The binder covers a mostly helical surface of the bacterial Pathogenicity locus protein, where a hydrophobic patch lies beside a stretch of acidic and polar side chains. The binder is a nanobody, and residues are numbered sequentially along each chain, not by an antibody scheme.

Target: MPFSKEEKEALIELKGVGPTVIKRFEEIGIHSLEELKQYNAEDIAETVASMLNTTCWKNSPQAKSAINAAISLAKK

Starting nanobody: EVQLLESGGGEVQPGGSLRLSCAASGFTLSNAINSWYRQAPGKQREWVSTILPSGRTSYAESVKGRFTISRDNAKNTLYLQMSSLRAEDTAVYYCATVVGLLIGGIQVPVEYWGQGTLVTVKP

Predicted complex (target, then binder):
């Protein structure tokens, strides 16, 4: 259920979006750009904080910027 | 032990309706990301709908306006109300959930899947 090779290749080109960000999306159940585009960055950051008991993404402007870039790609 | 048990599938005429249920045990659905997926014969599994812990819902374009995801927290059960069914909706429908579990004092995301329930829309 991971992102497709083509989707991963598109995502990895974005500033701040590396294998760790992509893996985190997959860990919280986002497996495609169609799924990803339905979120906003705050939903993702808050879900990670609530579900995984960590605020690393919630408190990181760099993480939120990367998440926003990924969502923008998914909407194109 | 975590279990997801789907039910409610069956045969229906085009334009008909069905409600799928996914009874969860071993965790609380309202703390998890809950989704429905489907897989038609010979095709890849595709995402259908998601409900977040906040209650926010989302849908694949192919089902928007026809399907409604909901959650009954008292019964710990996820639902998919399907209306205006078409032949292309014929598939095995799976509920899936991602929940944070404490393992050794650390919250770990764990993904669970049901065994699926068959929906057949007759021509």
């Amino acid at each position: 259920m991971p992102f497709s090779k083509e989707e991963k290749e598109a995502l990895i080109e974005l500033k701040g979006v590396g294998p760790t960000v992509i893996k985190r999306f997959e860990e919280i159940g986002i497996h495609s750009l169609e799924e990803l585009k339905q979120y906003n960055a705050e939903d993702i950051a808050e879900t990670v904080a609530s579900m995984l008991n960590t605020t690393c993404w919630k408190n990181s402007p760099q993480a939120k910027s990367a998440i926003n870039a990924a969502i923008s790609l998914a909407k194109k | 032990e975590v279990q997801l048990l789907e039910s409610g599938g069956g045969e229906v005429q085009p334009g008909g309706s069905l409600r799928l249920s996914c009874a969860a045990s071993g965790f609380t659905l309202s703390n998890a990301i809950n989704s429905w997926y489907r897989q038609a014969p010979g095709k890849q599994r595709e995402w259908v709908s998601t409900i977040l812990p906040s209650g926010r819902t989302s849908y694949a374009e192919s089902v928007k306006g026809r399907f409604t995801i909901s959650r009954d927290n008292a019964k710990n059960t996820l639902y998919l109300q399907m209306s205006s069914l078409r032949a292309e909706d014929t598939a095995v429908y799976y509920c899936a959930t991602v929940v944070g579990l404490l393992i050794g004092g650390i919250q770990v995301p764990v993904e669970y899947w049901g065994q699926g329930t068959l929906v057949t829309v007759k021509p």

All structures and binding changes here come from a model's assessment of the interface, not from measurement. Each design makes a replacement in the current lead, initially the starting nanobody, and is compared with it. A replacement is kept only when predicted affinity rises.

## Design 1: P109K

Pro109 in CDR3 rests against target Glu27 and Leu52. What does lysine do here?

Prediction: Predicted affinity falls. The model cannot place the binder reliably, so there are no contacts to explain why.

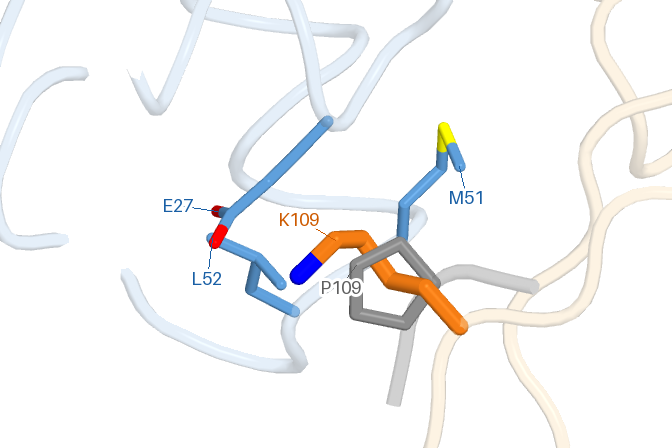
P109K near target Glu27, Met51 and Leu52, with the old side chain gray, the new one orange and target residues blue. Dashes in these pictures mark polar contacts in a single prediction; only those that persist from model to model count as bonds in the text.

## Design 2: E111D

Glu111 in CDR3 hydrogen-bonds to target His31. How does a shorter acid fare?

Prediction: There is a fall in predicted affinity. No dependable pose emerges, leaving the cause open.

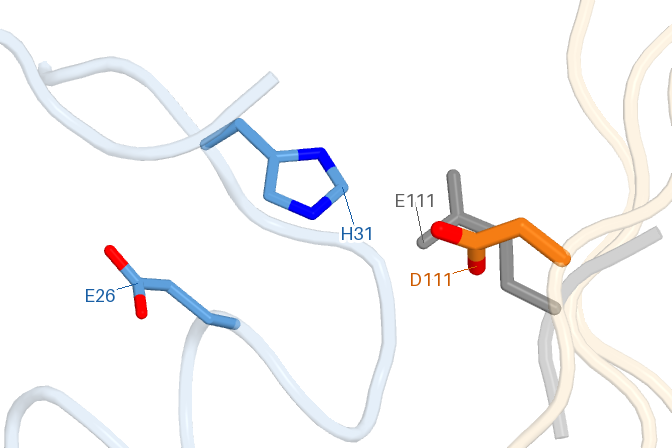
E111D beside target Glu26 and His31.

## Design 3: S58T

Ser58 in CDR2 lies against target Gln38. What does threonine's extra methyl group do?

Prediction: Predicted affinity holds about level. Thr58 also reaches target Tyr39, and binder Lys64 bonds to target Gln38, but lost hydrogen bonds from binder Tyr37 and Arg56 may offset this.

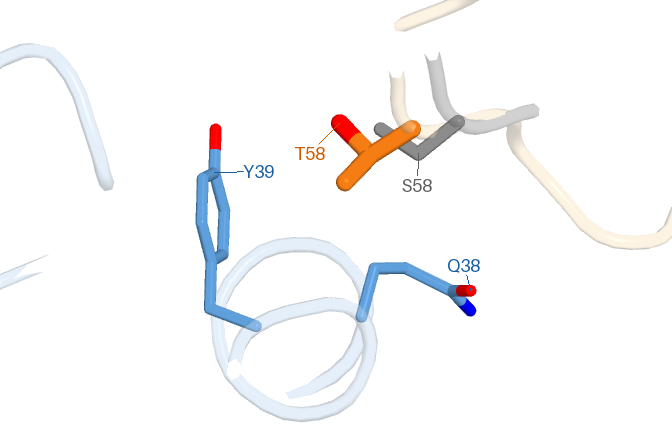
S58T with target Gln38 and Tyr39.

## Design 4: G100A

Gly100 in CDR3 only grazes target Met51. What if it becomes alanine?

Prediction: Little changes in predicted affinity. The methyl group meets target Met51, while binder Arg56 loses its hydrogen bond to the target Gln38 backbone, possibly an even trade.

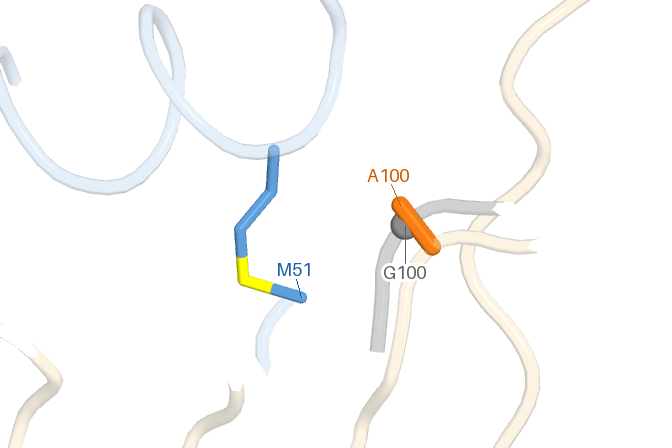
G100A next to target Met51.

## Design 5: I33V

Ile33 in CDR1 contacts target Ile28, Thr47 and Met51. What follows from trimming it to valine?

Prediction: Predicted affinity rises, and this becomes the current lead. Val33 keeps target Ile28 and Met51 but leaves Thr47, and binder Ser58 gains a hydrogen bond to target Tyr39. The smaller side chain may let the surfaces settle together more comfortably.

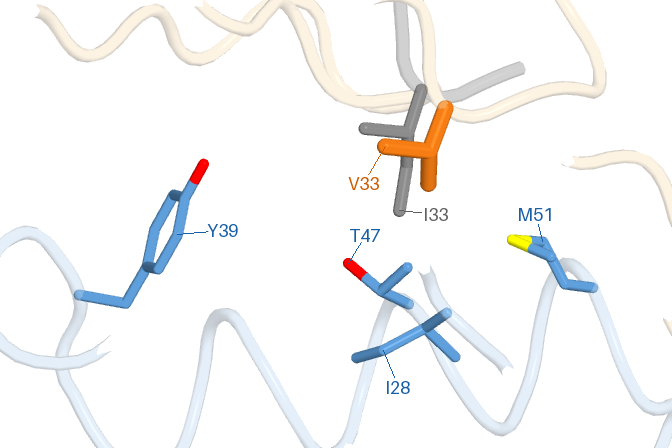
I33V among target Ile28, Tyr39, Thr47 and Met51.

## Design 6: E111R

Binder Glu111 now only brushes target Met1 and His31. What does reversing its charge do?

Prediction: Predicted affinity rises, so E111R is kept. Arg111 merely skims target Gly29 and His31, while the backbone of binder Tyr59 gains a hydrogen bond to target Gln38. Positive charge might suit this acidic surface, but the local contacts do not explain the gain.

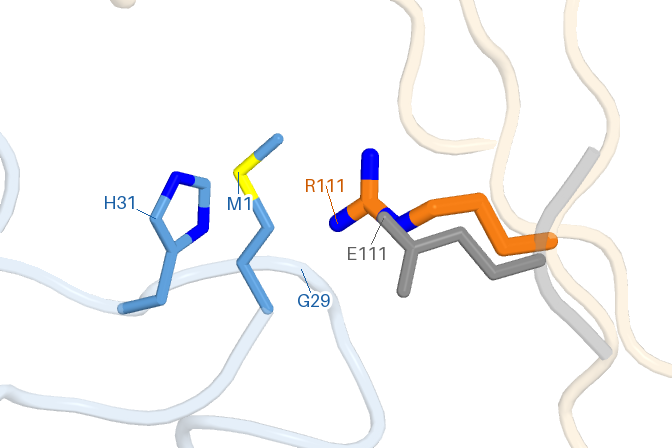
E111R near target Met1, Gly29 and His31.

## Design 7: S58Y

Binder Ser58 touches target Gln38 and hydrogen-bonds to Tyr39. How does a bulky tyrosine compare?

Prediction: Predicted affinity stays about the same. Tyr58 bonds to target Asp43 and the Asn40 backbone, but the bond to Tyr39 goes, as does the one from binder Tyr59. These exchanges probably balance.

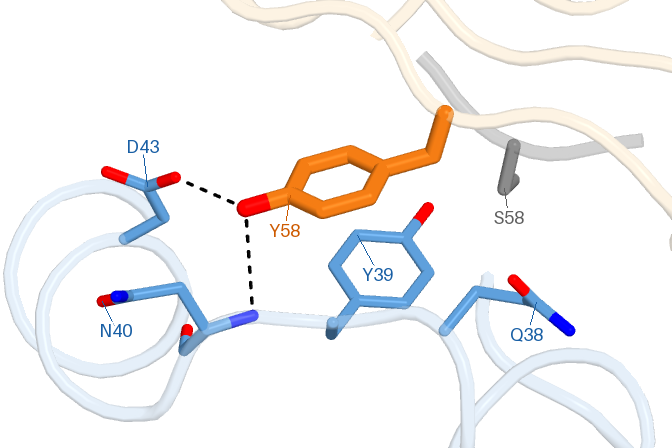
S58Y with target Gln38, Tyr39, Asn40 and Asp43.

## Design 8: L52K

The binder's Leu52, in CDR2, sits against target Tyr39. What happens with lysine?

Prediction: Predicted affinity falls sharply, and the model finds no reliable pose. Although target Asp43 is nearby, burying a charge in place of leucine may be too costly.

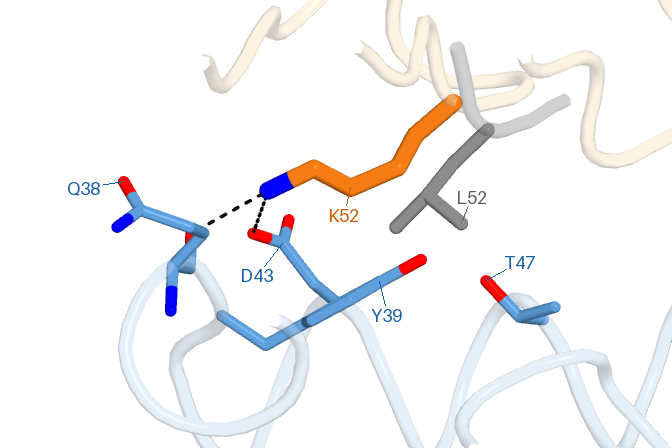
L52K amid target Gln38, Tyr39, Asp43 and Thr47.

## Design 9: G55D

Gly55 in CDR2 has no consistent contact with the target. Does aspartate make a difference?

Prediction: Predicted affinity is essentially unchanged. Asp55 finds no lasting partner either, which probably explains the tolerance.

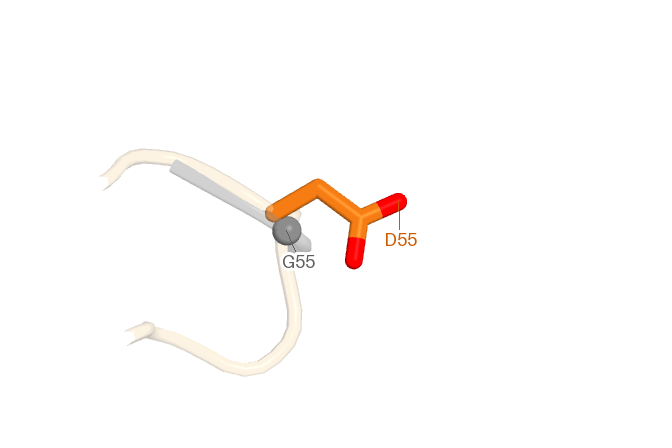
G55D, with no target residue close enough to draw.

## Design 10: Q107R

Gln107 in CDR3 lies along target Leu52 and Asn53. What does arginine bring?

Prediction: There is no clear shift in predicted affinity. Arg107 keeps both contacts and adds target Met51, suggesting that either long polar side chain can cover this edge.

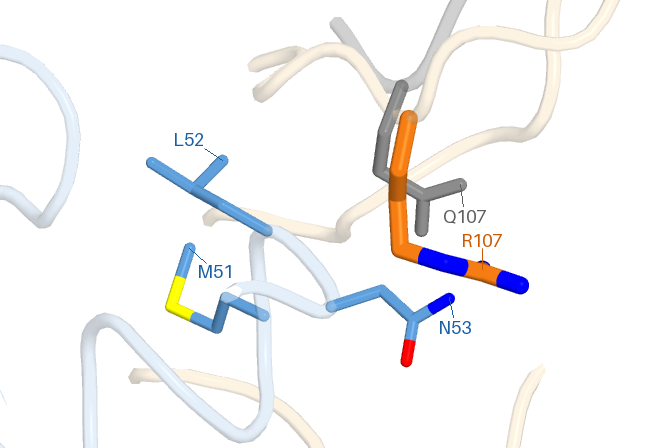
Q107R alongside target Met51, Leu52 and Asn53.

## Design 11: G100I

Binder Gly100 scarcely reaches target Met51. How does a branched, hydrophobic isoleucine fare?

Prediction: Predicted affinity falls. Ile100 contacts target Met51 and Leu52, but binder Pro109 loses target Leu52, and binder Gln107 trades its contact with target Asn53 for a backbone hydrogen bond. The bulk may displace the rest of CDR3.

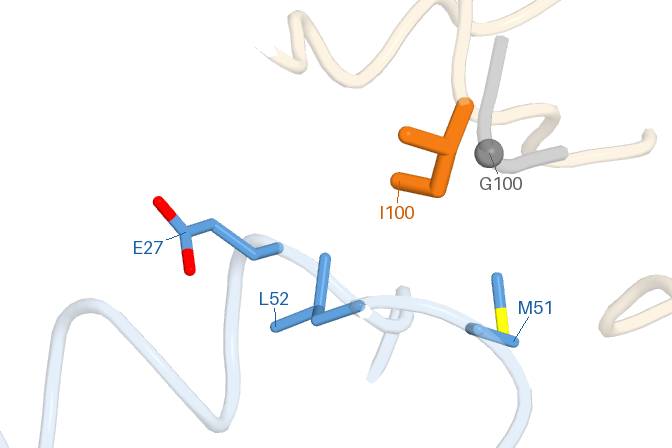
G100I near target Glu27, Met51 and Leu52.

## Design 12: V98F

Val98 in CDR3 leans on target Met51. What if it becomes phenylalanine?

Prediction: Predicted affinity hardly moves. The ring meets target Ile28, Gly29 and His31 instead of Met51, apparently exchanging one patch for another of similar worth.

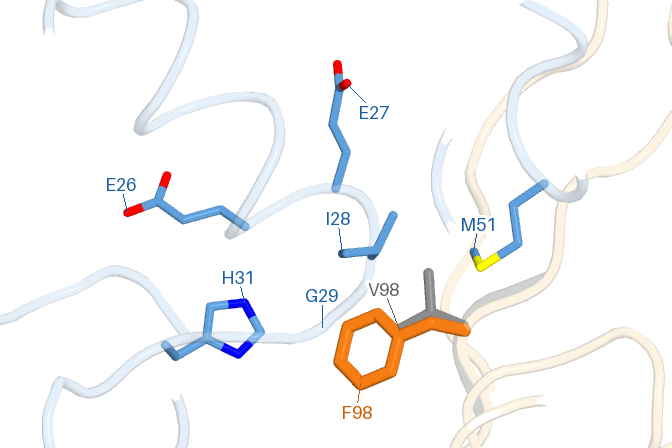
V98F with target Ile28, Gly29, His31 and Met51.

## Design 13: L52F

Binder Leu52 contacts target Tyr39. How does an aromatic replacement do?

Prediction: The fall in predicted affinity is large, with no trustworthy pose. Taken with L52K, this suggests that the site needs leucine's size and shape as well as its hydrophobicity.

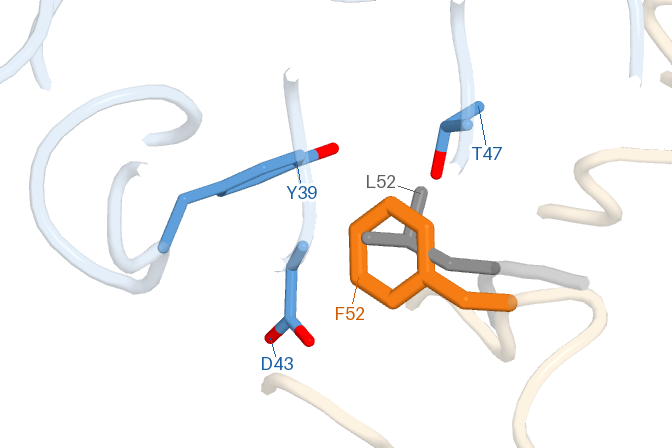
L52F beside target Tyr39, Asp43 and Thr47.

## Design 14: V33I

In the current lead, Val33 rests on target Met51. What does restoring isoleucine do?

Prediction: Predicted affinity falls steeply. Ile33 again touches target Ile28, Thr47 and Met51. Both comparisons at this position favor valine, so the extra contact may amount to crowding.

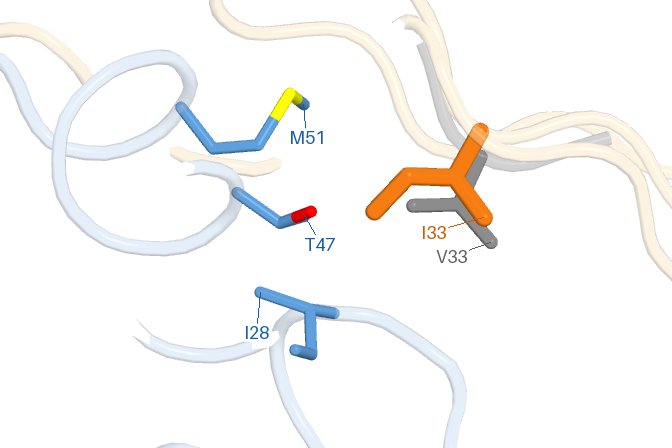
V33I against target Ile28, Thr47 and Met51.

## Design 15: Y59T

Tyr59 in CDR2 hydrogen-bonds to target Gln38 through its own backbone. Does changing the side chain to threonine matter?

Prediction: Predicted affinity rises, and Y59T joins the current lead. The backbone bond remains, and binder Lys64 adds another to target Gln38. The benefit may be indirect, with the smaller residue letting Lys64 approach.

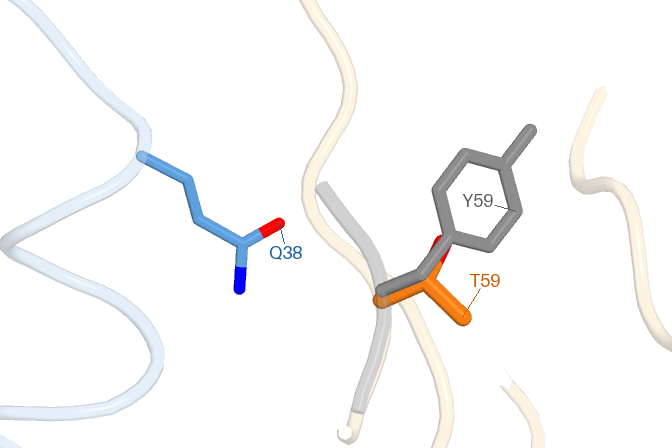
Y59T next to target Gln38.

## Design 16: R111E

Binder Arg111 lightly touches target Met1, Glu26 and His31. What if glutamate returns?

Prediction: Predicted affinity is about level, so arginine stays. Glu111 makes no persistent contact. The earlier advantage of arginine seems to depend on the surrounding design more than on a simple charge preference.

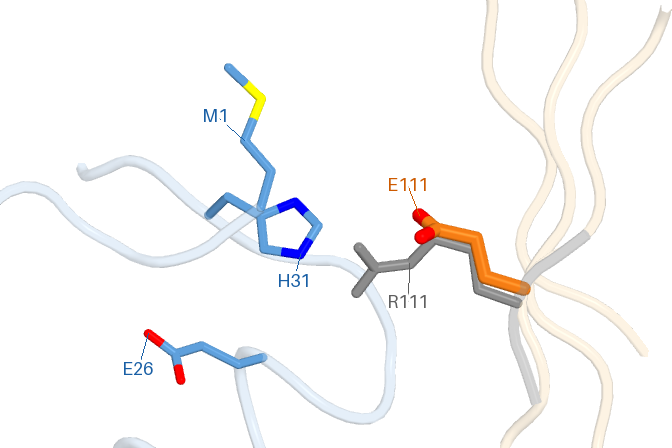
R111E near target Met1, Glu26 and His31.

## Design 17: P109V

Binder Pro109 still contacts target Glu27 and Leu52. How does valine compare?

Prediction: Predicted affinity remains much the same. Val109 keeps target Leu52 but loses Glu27. Given the earlier result with lysine, a compact nonpolar side chain may matter more than the proline ring itself.

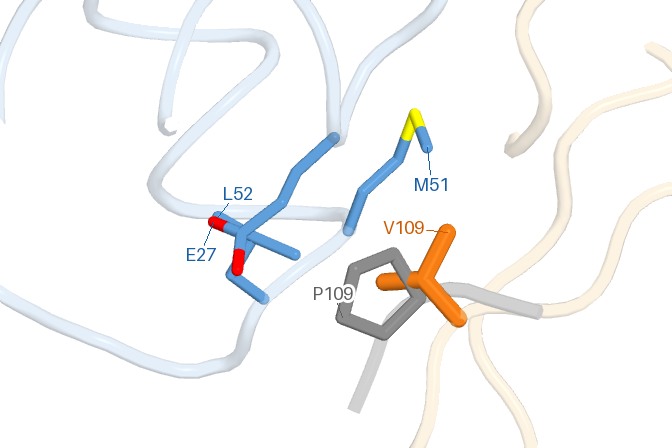
P109V with target Glu27, Met51 and Leu52.

## Design 18: G100Q

Binder Gly100 makes only glancing contact with target Met51. What does a long, polar glutamine do?

Prediction: Predicted affinity falls. Gln100 bonds to the target Met51 backbone and touches target Met51 and Leu52, while binder Gln107 loses the latter. Like isoleucine, it may compete with its own loop for space.

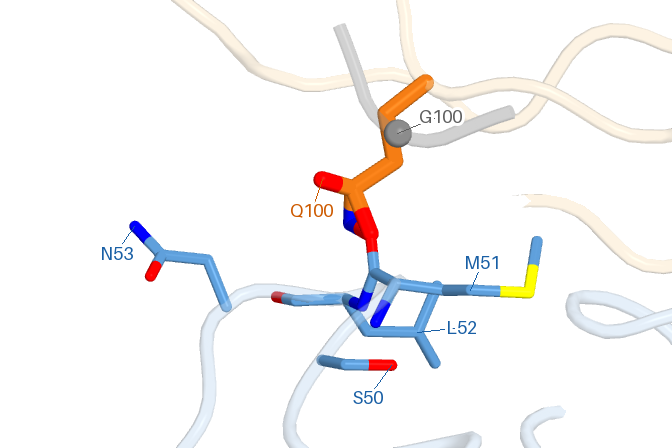
G100Q by target Ser50, Met51, Leu52 and Asn53.

## Design 19: G100A

Binder Gly100 still just skims target Met51. How does alanine fare with I33V/Y59T/E111R in place?

Prediction: This time predicted affinity rises, and G100A is kept. Ala100 rests on target Met51. Binder Ser58 gains hydrogen bonds to target Gln38 and the Glu35 backbone, and binder Gln107 to the target Ser50 backbone, though some other contacts go. A methyl group may fill the gap without crowding, paying off only in this altered background.

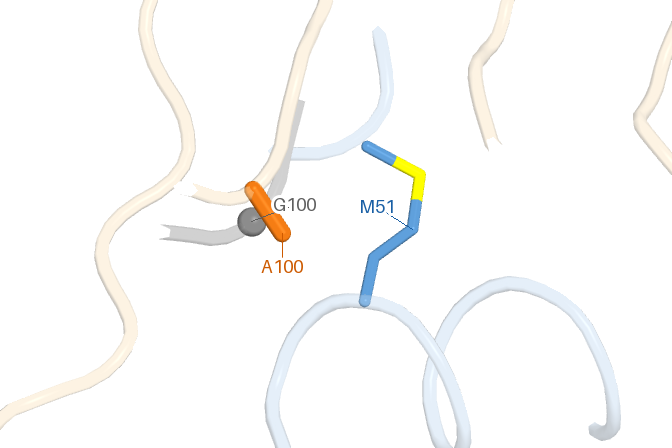
G100A beside target Met51.

## What this target wants

The best design overall is I33V/Y59T/G100A/E111R, with predicted affinity far above the start and a confidently modelled interface.

Final nanobody: EVQLLESGGGEVQPGGSLRLSCAASGFTLSNAVNSWYRQAPGKQREWVSTILPSGRTSTAESVKGRFTISRDNAKNTLYLQMSSLRAEDTAVYYCATVVALLIGGIQVPVRYWGQGTLVTVKP

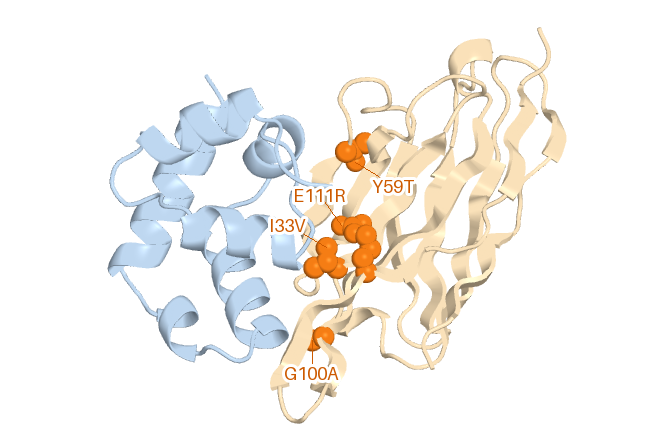
The final complex, with the target pale blue, the binder pale orange and the side chains that differ from the start as orange spheres.

Over the hydrophobic patch of target Ile28, Met51 and Leu52, the predictions favor compact nonpolar binder residues: valine at 33, alanine at 100, and proline or valine at 109. Position 98 accepts valine or phenylalanine, and 107 glutamine or arginine. Against target Tyr39, they strongly favor leucine at binder position 52 over both alternatives tried.

On the polar side, the modelled interface calls for hydrogen-bonding partners. Binder Ser58, Lys64 and the Thr59 backbone all engage target Gln38, with threonine preferred to tyrosine at 59. Target Asp43 takes a hydrogen bond from binder Ser54 and a salt bridge from Arg56, and framework Tyr37 and Trp47 cover the area around target His31, though none of those four binder residues is varied here.

The predictions argue against isoleucine at binder position 33, lysine or phenylalanine at 52, large side chains at 100, lysine at 109 and aspartate at 111. Overall they favor a comfortable fit over extra contact, with each replacement judged in the design that carries it.